A tryptophan in a loop, the only one in the chain, marks one edge of the binding site on the target, an alcohol dehydrogenase from Rathayibacter. Tyrosines, aliphatic side chains and arginines make up much of the remaining surface, against which a 79-residue minibinder laid its second and third helices. Nothing was measured in the laboratory: all structures and outcomes were computed.

Target sequence: MGAMNGRQCSRTGCSAPSVVTLTYDYRDSLVAVGPLSPAPDPHGYDLCEEHDQRLSVPVGWSVIRYREPSTGG

Starting binder: SIEALIKYFRRRAKDIAKEAEKDPEKADEGLSDFAFEVMTLAPDYAENEKELSRLLKEASRLIKKLPKKIAKEKAKAAN

Predicted starting complex, target first:
Amino acid sequence: MGAMNGRQCSRTGCSAPSVVTLTYDYRDSLVAVGPLSPAPDPHGYDLCEEHDQRLSVPVGWSVIRYREPSTGG
Amino acid sequence: SIEALIKYFRRRAKDIAKEAEKDPEKADEGLSDFAFEVMTLAPDYAENEKELSRLLKEASRLIKKLPKKIAKEKAKAAN
Repeated sequence: MGAMNGRQCSRTGCSAPSVVTLTYDYRDSLVAVGPLSPAPDPHGYDLCEEHDQRLSVPVGWSVIRYREPSTGG
Repeated sequence: SIEALIKYFRRRAKDIAKEAEKDPEKADEGLSDFAFEVMTLAPDYAENEKELSRLLKEASRLIKKLPKKIAKEKAKAAN
């Protein structure tokens, strides 16, 4: 484990490295999942690959998966 | 079992409602954390799609009840 692993999965009890950032506003009932944000998002939650794959949303909510344009790709 | 998680969700929602009256900004953060807990814990507790649907439906019901209360209390605090 390095001195700084960047951002770890936000799921309670998980310490895996994050691969995506989840954002949502409960008032809109919309969850957006996109690439790990460049800096911590105060309204975002970071997820590892496992919890991203297993993510489930409350009934009636929508999920969009957002990807940023590649900058060096 | 999902019954334990349903009990937990119900307690969290009740606590958030109480917190909204005292500190609506903290309750707002709590509701956001609660929704995240639902999204990442429900799959671990459900053994099949029926159980998962039940958890997510109950969570939706609980979450739907709180935003109006929190928004009302935040508007009071902002003035």

Each trial mutated the reference, meaning the best binder so far, and was compared with it.

The first trial combined Met39His, Pro43Val and Leu56Val. Met39, on helix 2, lay among target Leu22, Tyr24, Val31 and Leu55 to Pro58. Pro43 touched target Arg54 and Ser56, while Leu56, on helix 3, followed the target's Ser56 to Val59 loop. Predicted binding was greatly reduced, and no reliable pose emerged. Polar histidine may suit that largely nonpolar pocket poorly.

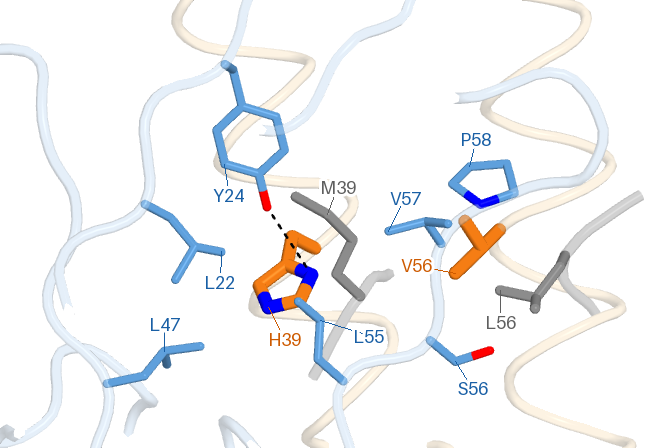
Met39His and Leu56Val near target Tyr24 and Leu55 to Pro58, with old side chains gray, new ones orange and target residues blue. Dashes in these pictures mark polar contacts in a single prediction; a bond that most other predictions lack is treated as absent in the text.

Trial 2 made Ser32Leu, Met39Tyr, Thr40Ala and Ser60Tyr. Besides the pocket methionine, these replaced residues contacting target Tyr24 and Tyr45 (Ser32), Arg11 (Thr40) and Val59 (Ser60). The variant ranked far worse and could not be placed with confidence, possibly because the larger side chains crowded the interface.

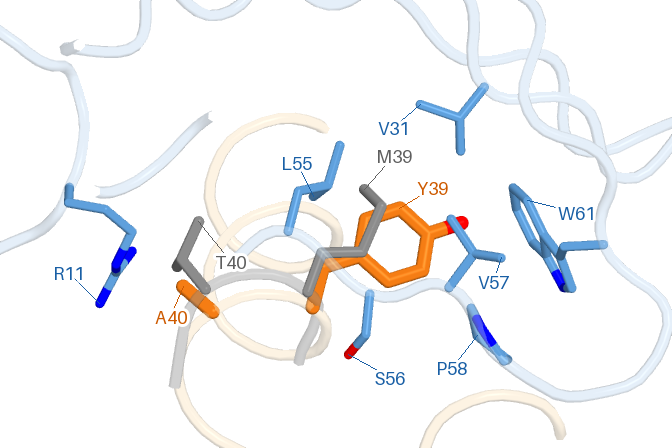
Met39Tyr and Thr40Ala beside target Arg11, Val31, Leu55 and Trp61.

Ser32Met, Thr40Gln and Leu56Tyr followed, at positions resting on target Tyr24, Arg11 and the Ser56 loop, respectively. The modelled interaction got weaker. Met32 touched target His43 but lacked serine's backbone hydrogen bonds, Gln40 bonded to target Thr12, and Tyr56 exchanged a backbone bond with target Val59 for a bond to Ser56. The lost backbone bonds probably outweighed the gains.

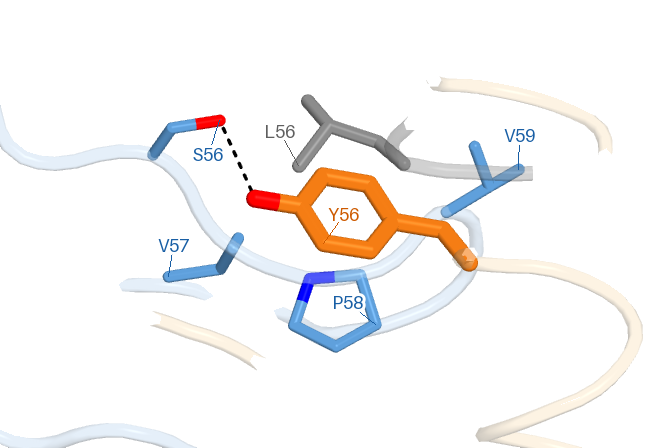
Leu56Tyr against target Ser56 to Val59.

Trial 4 altered helix 2 with Ser32Val, Ala35Tyr, Phe36Leu and Met39Leu. Ser32, Ala35 and Met39 all touched target Tyr24, and Phe36 lay against target Ser10, Arg11, Tyr45 and Leu47. The set was predicted to be very harmful, leaving no dependable pose. Since the replacements were largely hydrophobic, shape seemed to matter as well as nonpolar character.

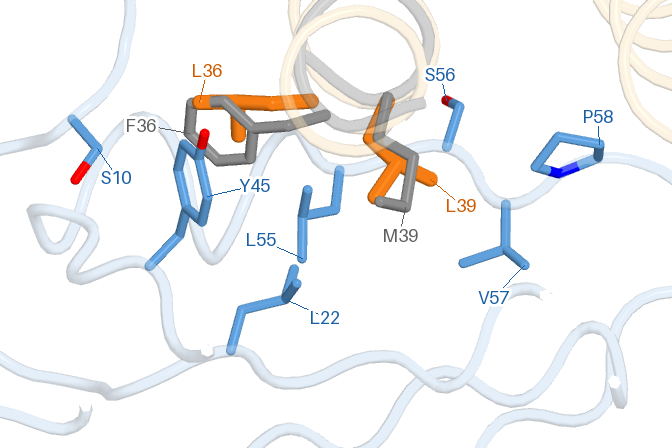
Met39Leu and Phe36Leu among target Ser10, Leu22, Tyr45 and Leu55.

Trial 5 paired Leu31Ile, facing target Tyr26, with Thr40Gln, facing target Arg11. Predicted binding was improved, and this design became the reference. Ile31 kept the tyrosine contact, while the longer Gln40 also reached target Leu47. Elsewhere, Met39 traded target Leu22 for Trp61, and Ile63 met target Tyr26. Glutamine's reach may have helped, although neither mutation was tested alone.

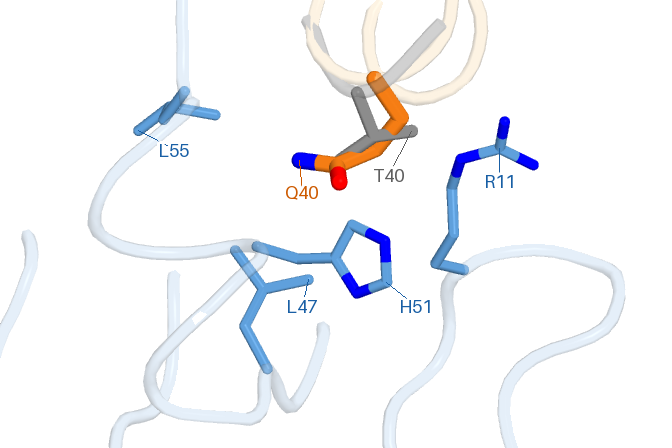
Thr40Gln near target Arg11, Leu47, His51 and Leu55.

Next came Asp28Glu, Asp44Lys and Ser60Thr. Asp28 bonded to target Tyr26 and Arg27, Asp44 formed salt bridges with target Arg11 and Arg54, and Ser60 bonded to the backbone of target Val59. The modelled interface deteriorated sharply, and its geometry became uncertain. A lysine placed between arginines would plausibly turn attraction into repulsion.

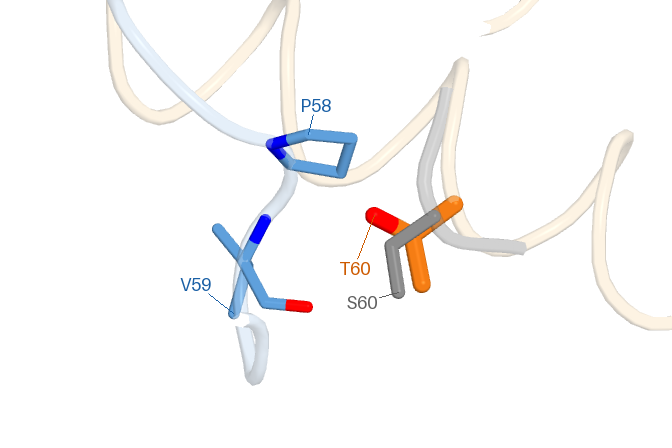
Ser60Thr, laid onto the reference pose, beside target Pro58 and Val59.

Trial 7 introduced Ser32Ile and Ser60Ile, replacing serines held close to target Tyr24 and Tyr45 and to target Pro58 and Val59, respectively. It ranked far worse, without a convincing pose. At least one of these positions probably lacked room for a branched side chain.

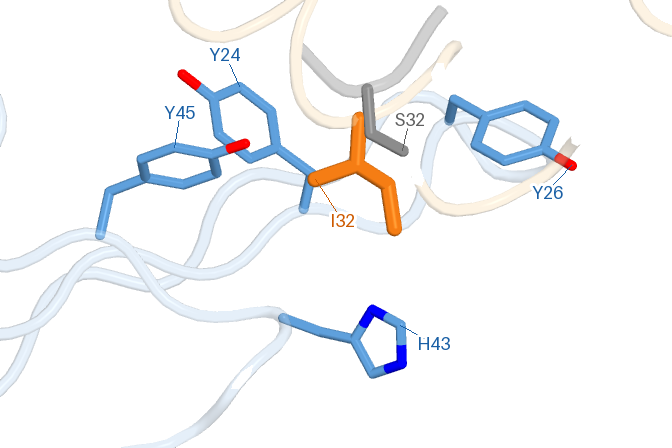
Ser32Ile near target Tyr24, Tyr26, His43 and Tyr45.

In trial 8, Ala35Ser and Met39Arg changed an alanine resting on target Tyr24 and the methionine in the adjoining pocket. Predicted binding was much reduced, and the binder found no clear position. Both mutations added polarity to a nonpolar patch, where burying a charge would likely be costly.

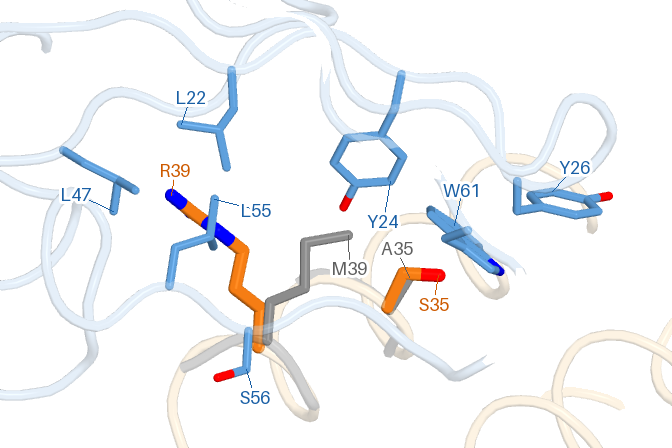
Met39Arg and Ala35Ser, laid onto the reference pose, near target Tyr24, Leu55 and Trp61.

Trial 9 joined Asp28Glu to the reversions Ile31Leu and Gln40Thr. Asp28 and Ile31 had contacted target Tyr26, and Gln40 target Arg11 and Leu47. Predicted binding was essentially unchanged, so the reference stayed. Thr40 lost target Leu47, whereas Glu28 kept aspartate's polar contacts and also lay against target Tyr26. The longer acid may therefore have offset the reversions.

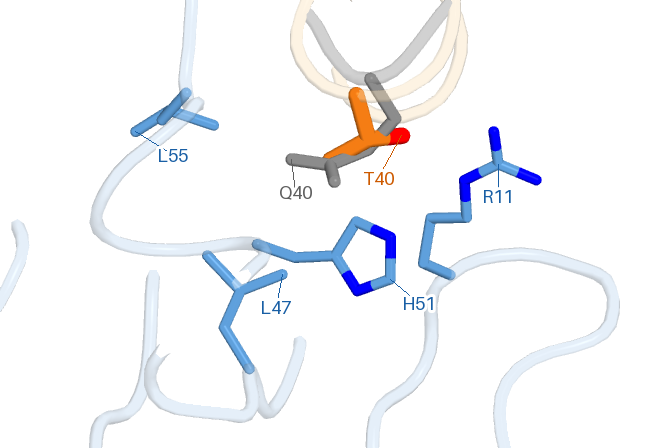
Gln40Thr beside target Arg11, Leu47, His51 and Leu55.

Trial 10 repeated Asp28Glu, Ile31Leu and Gln40Thr and added Leu56Asn, where leucine covered target Ser56, Val57 and Pro58. This version ranked worse. Asn56 retained the backbone bond to target Val59 but lost contact with Ser56. As the only difference from trial 9, it suggested that this loop favored leucine's nonpolar surface over an amide.

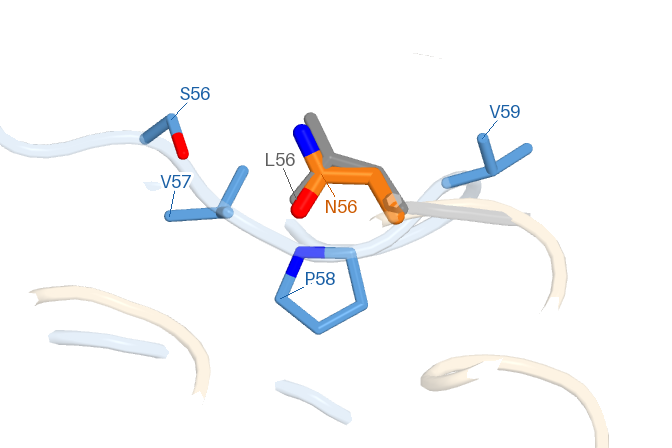
Leu56Asn against target Ser56 to Val59.

Ile31Tyr and Ala35Val then enlarged the residues touching target Tyr26 and Tyr24, respectively. The pair was predicted to be harmful. Both contacts survived and Val35 reached target Trp61, but Met39 lost that tryptophan, Asp28 its salt bridge to target Arg27, and Phe36 its backbone bond to target Tyr24. The bulky tyrosine may have shifted helix 2.

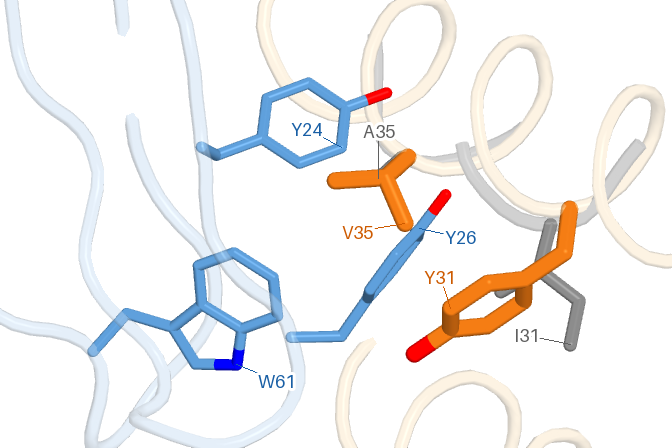
Ala35Val and Ile31Tyr among target Tyr24, Tyr26 and Trp61.

Trial 12 made Asp28Gln, Asp44Val and Ser60Val, replacing the acids paired with target Arg27, Arg11 and Arg54 and the serine bonded to target Val59. The modelled interaction became far weaker, with no trustworthy pose. Lost charge pairing and crowding at position 60 were both plausible causes.

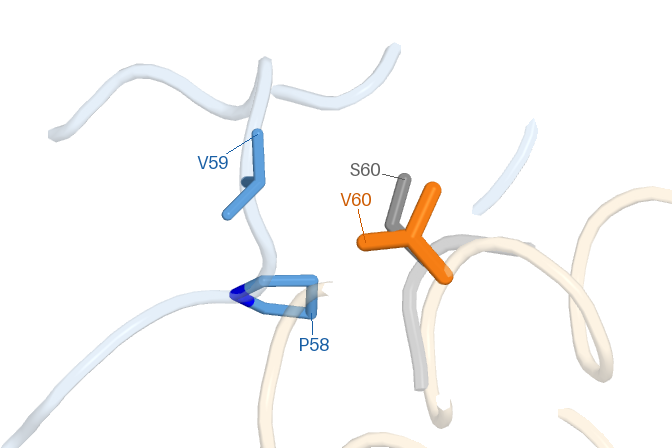
Ser60Val, laid onto the reference pose, beside target Pro58 and Val59.

Phe36Ser, Asp44Leu and Leu52Gly made up trial 13. Phe36 had rested on target Ser10, Tyr45 and Leu47, Asp44 had bridged the target arginines, and Leu52 had only grazed target Ser56. The design ranked far worse, and its placement was unresolved. Removing both the ring and the charge probably stripped away important contacts, and glycine may have loosened helix 3.

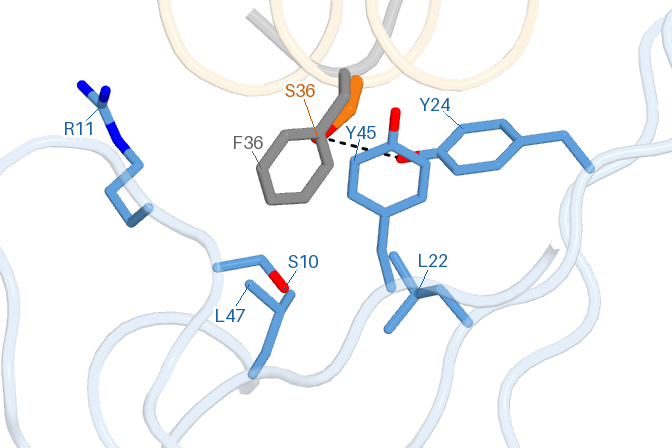
Phe36Ser among target Ser10, Arg11, Tyr45 and Leu47.

Trial 14 combined Ile31Val, Phe36Met, Pro43Thr and Lys57Asn, at positions touching target Tyr26, Tyr45, Arg54 and Val59, respectively. The modelled interface deteriorated severely, leaving no reliable contacts to interpret. Flexible methionine may be a poor substitute for a flat ring, but the other mutations could equally be responsible.

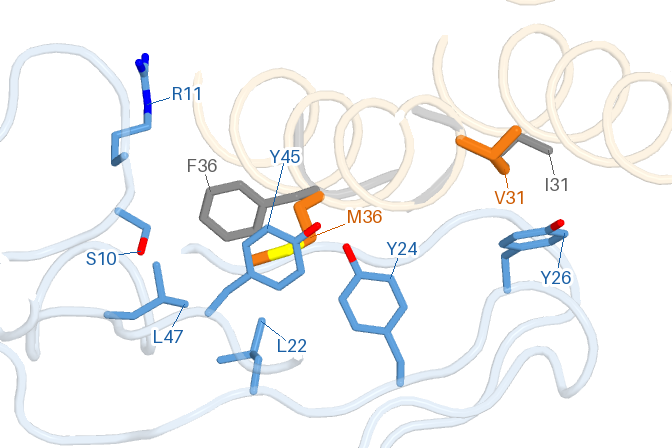
Phe36Met and Ile31Val, laid onto the reference pose, near target Tyr26, Tyr45 and Leu47.

Trial 15 brought Met39Asn, Asp44Tyr, Leu56Met and Ile63Tyr. The original residues met, in turn, the target's nonpolar pocket, its arginine pair, its Ser56 loop, and its Tyr26 and Trp61. Predicted binding was greatly reduced, with no well-defined complex. A short amide in the pocket and the missing acid were likely contributors.

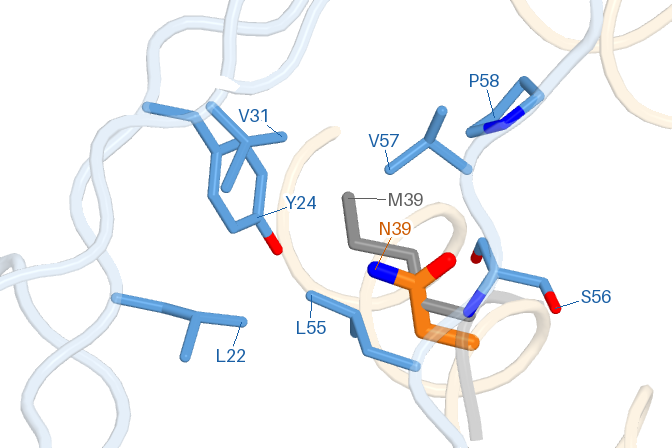
Met39Asn, laid onto the reference pose, among target Leu22, Tyr24, Val31 and Leu55.

Trial 16 made Asp33Glu, Gln40Met and Ser60Ala. Asp33 had hydrogen-bonded to target Tyr45, Gln40 had touched target Arg11 and Leu47, and Ser60 had bonded to target Val59. The modelled interaction got stronger, and all three mutations entered the reference. Met40 added contact with target His51, Ala60 stayed against target Pro58 and Val59, and Glu33 only brushed target Tyr45. Several hydrogen bonds disappeared, so better nonpolar packing may have more than repaid their loss.

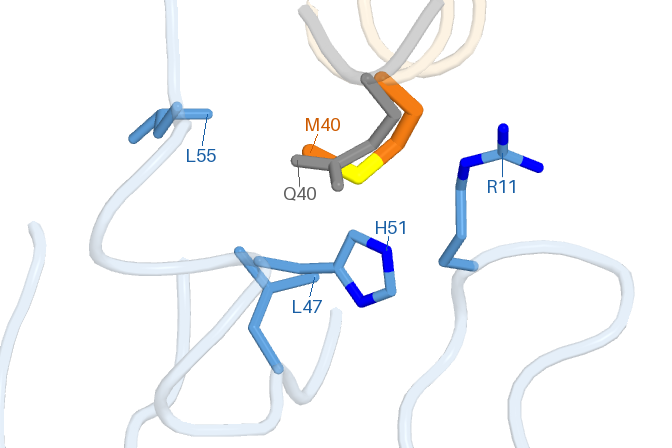
Gln40Met near target Arg11, Leu47, His51 and Leu55.

Lys7Arg, Asp28Glu, Ala35Ile and Pro67Glu were tried next. Lys7, on helix 1, had no lasting target contact, Asp28 engaged target Tyr26 and Arg27, Ala35 touched target Tyr24, and Pro67 skimmed target Tyr26. The combination was predicted to be helpful and became the reference. Ile35 spanned target Tyr24, Tyr26 and Trp61, and Glu67 lay against target Tyr26 and Arg27. Glu28 kept the tyrosine contact without the salt bridge, while Arg7 remained uninvolved. Filling the space among the aromatic rings was a plausible benefit, though it was not isolated.

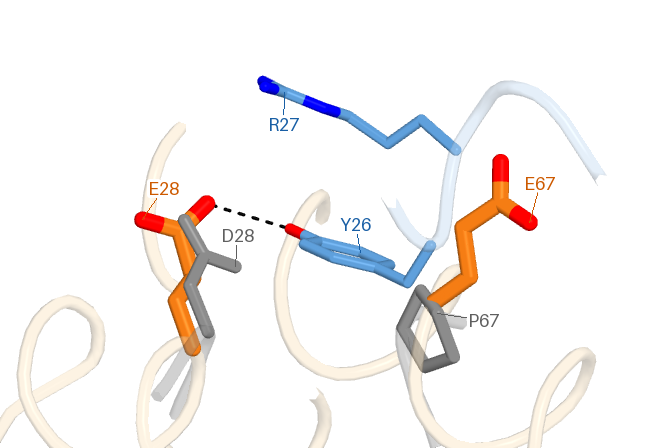
Asp28Glu and Pro67Glu beside target Tyr26 and Arg27.

Trial 18 introduced Ser32Leu, Met40Glu, Asp44Trp and Glu67Tyr. Ser32 had bonded to target Tyr24, Met40 and Asp44 had shared target Arg11, and Glu67 had touched target Tyr26 and Arg27. The variant ranked far worse and lacked a credible pose. Crowding at position 32 and lost salt bridges at position 44 would fit the earlier results.

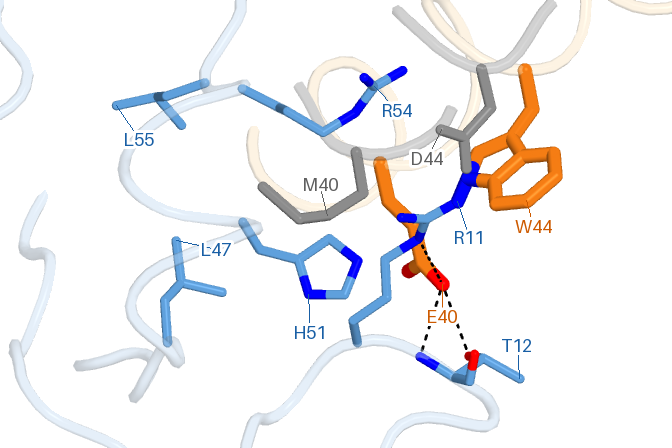
Met40Glu and Asp44Trp near target Arg11, Leu47, His51 and Arg54.

The best design was thus that of trial 17, which ranked far better than the start and had a confidently predicted interface. It carried Lys7Arg, Asp28Glu, Leu31Ile, Asp33Glu, Ala35Ile, Thr40Met, Ser60Ala and Pro67Glu.

Final binder: SIEALIRYFRRRAKDIAKEAEKDPEKAEEGISEFIFEVMMLAPDYAENEKELSRLLKEAARLIKKLEKKIAKEKAKAAN

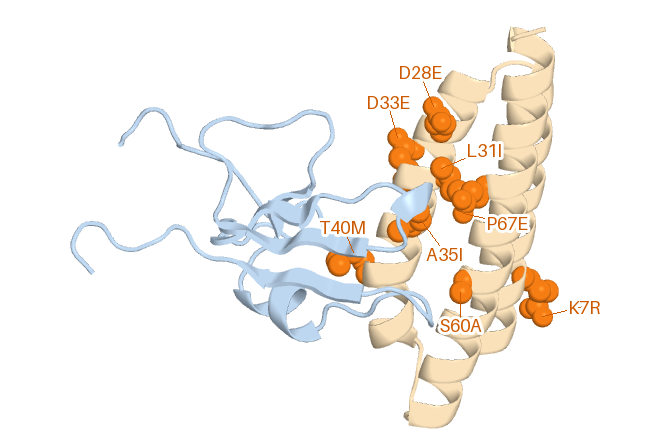
The final complex, with the target pale blue, the binder pale orange and side chains differing from the start as orange spheres.

Overall, the predictions favored a closely fitted nonpolar face on helix 2: Ile35 among the target's aromatic rings, Phe36 against target Tyr45 and Leu47, Met39 between target Tyr24 and Leu55, and Met40 reaching target Leu47 and His51. On helix 3 they favored the aliphatic Leu56 and Ile63 along the target loop leading to Trp61. At the margins, the preferred binder paired Asp44 with target Arg11 and Arg54, and surrounded target Tyr26 with Glu28, Ile31 and Glu67. Small residues fared best at positions 32 and 60. The predictions argued against enlarging either, removing the acid at 44, or replacing Phe36, Met39 or Leu56, although most of these preferences were inferred from mutations made together.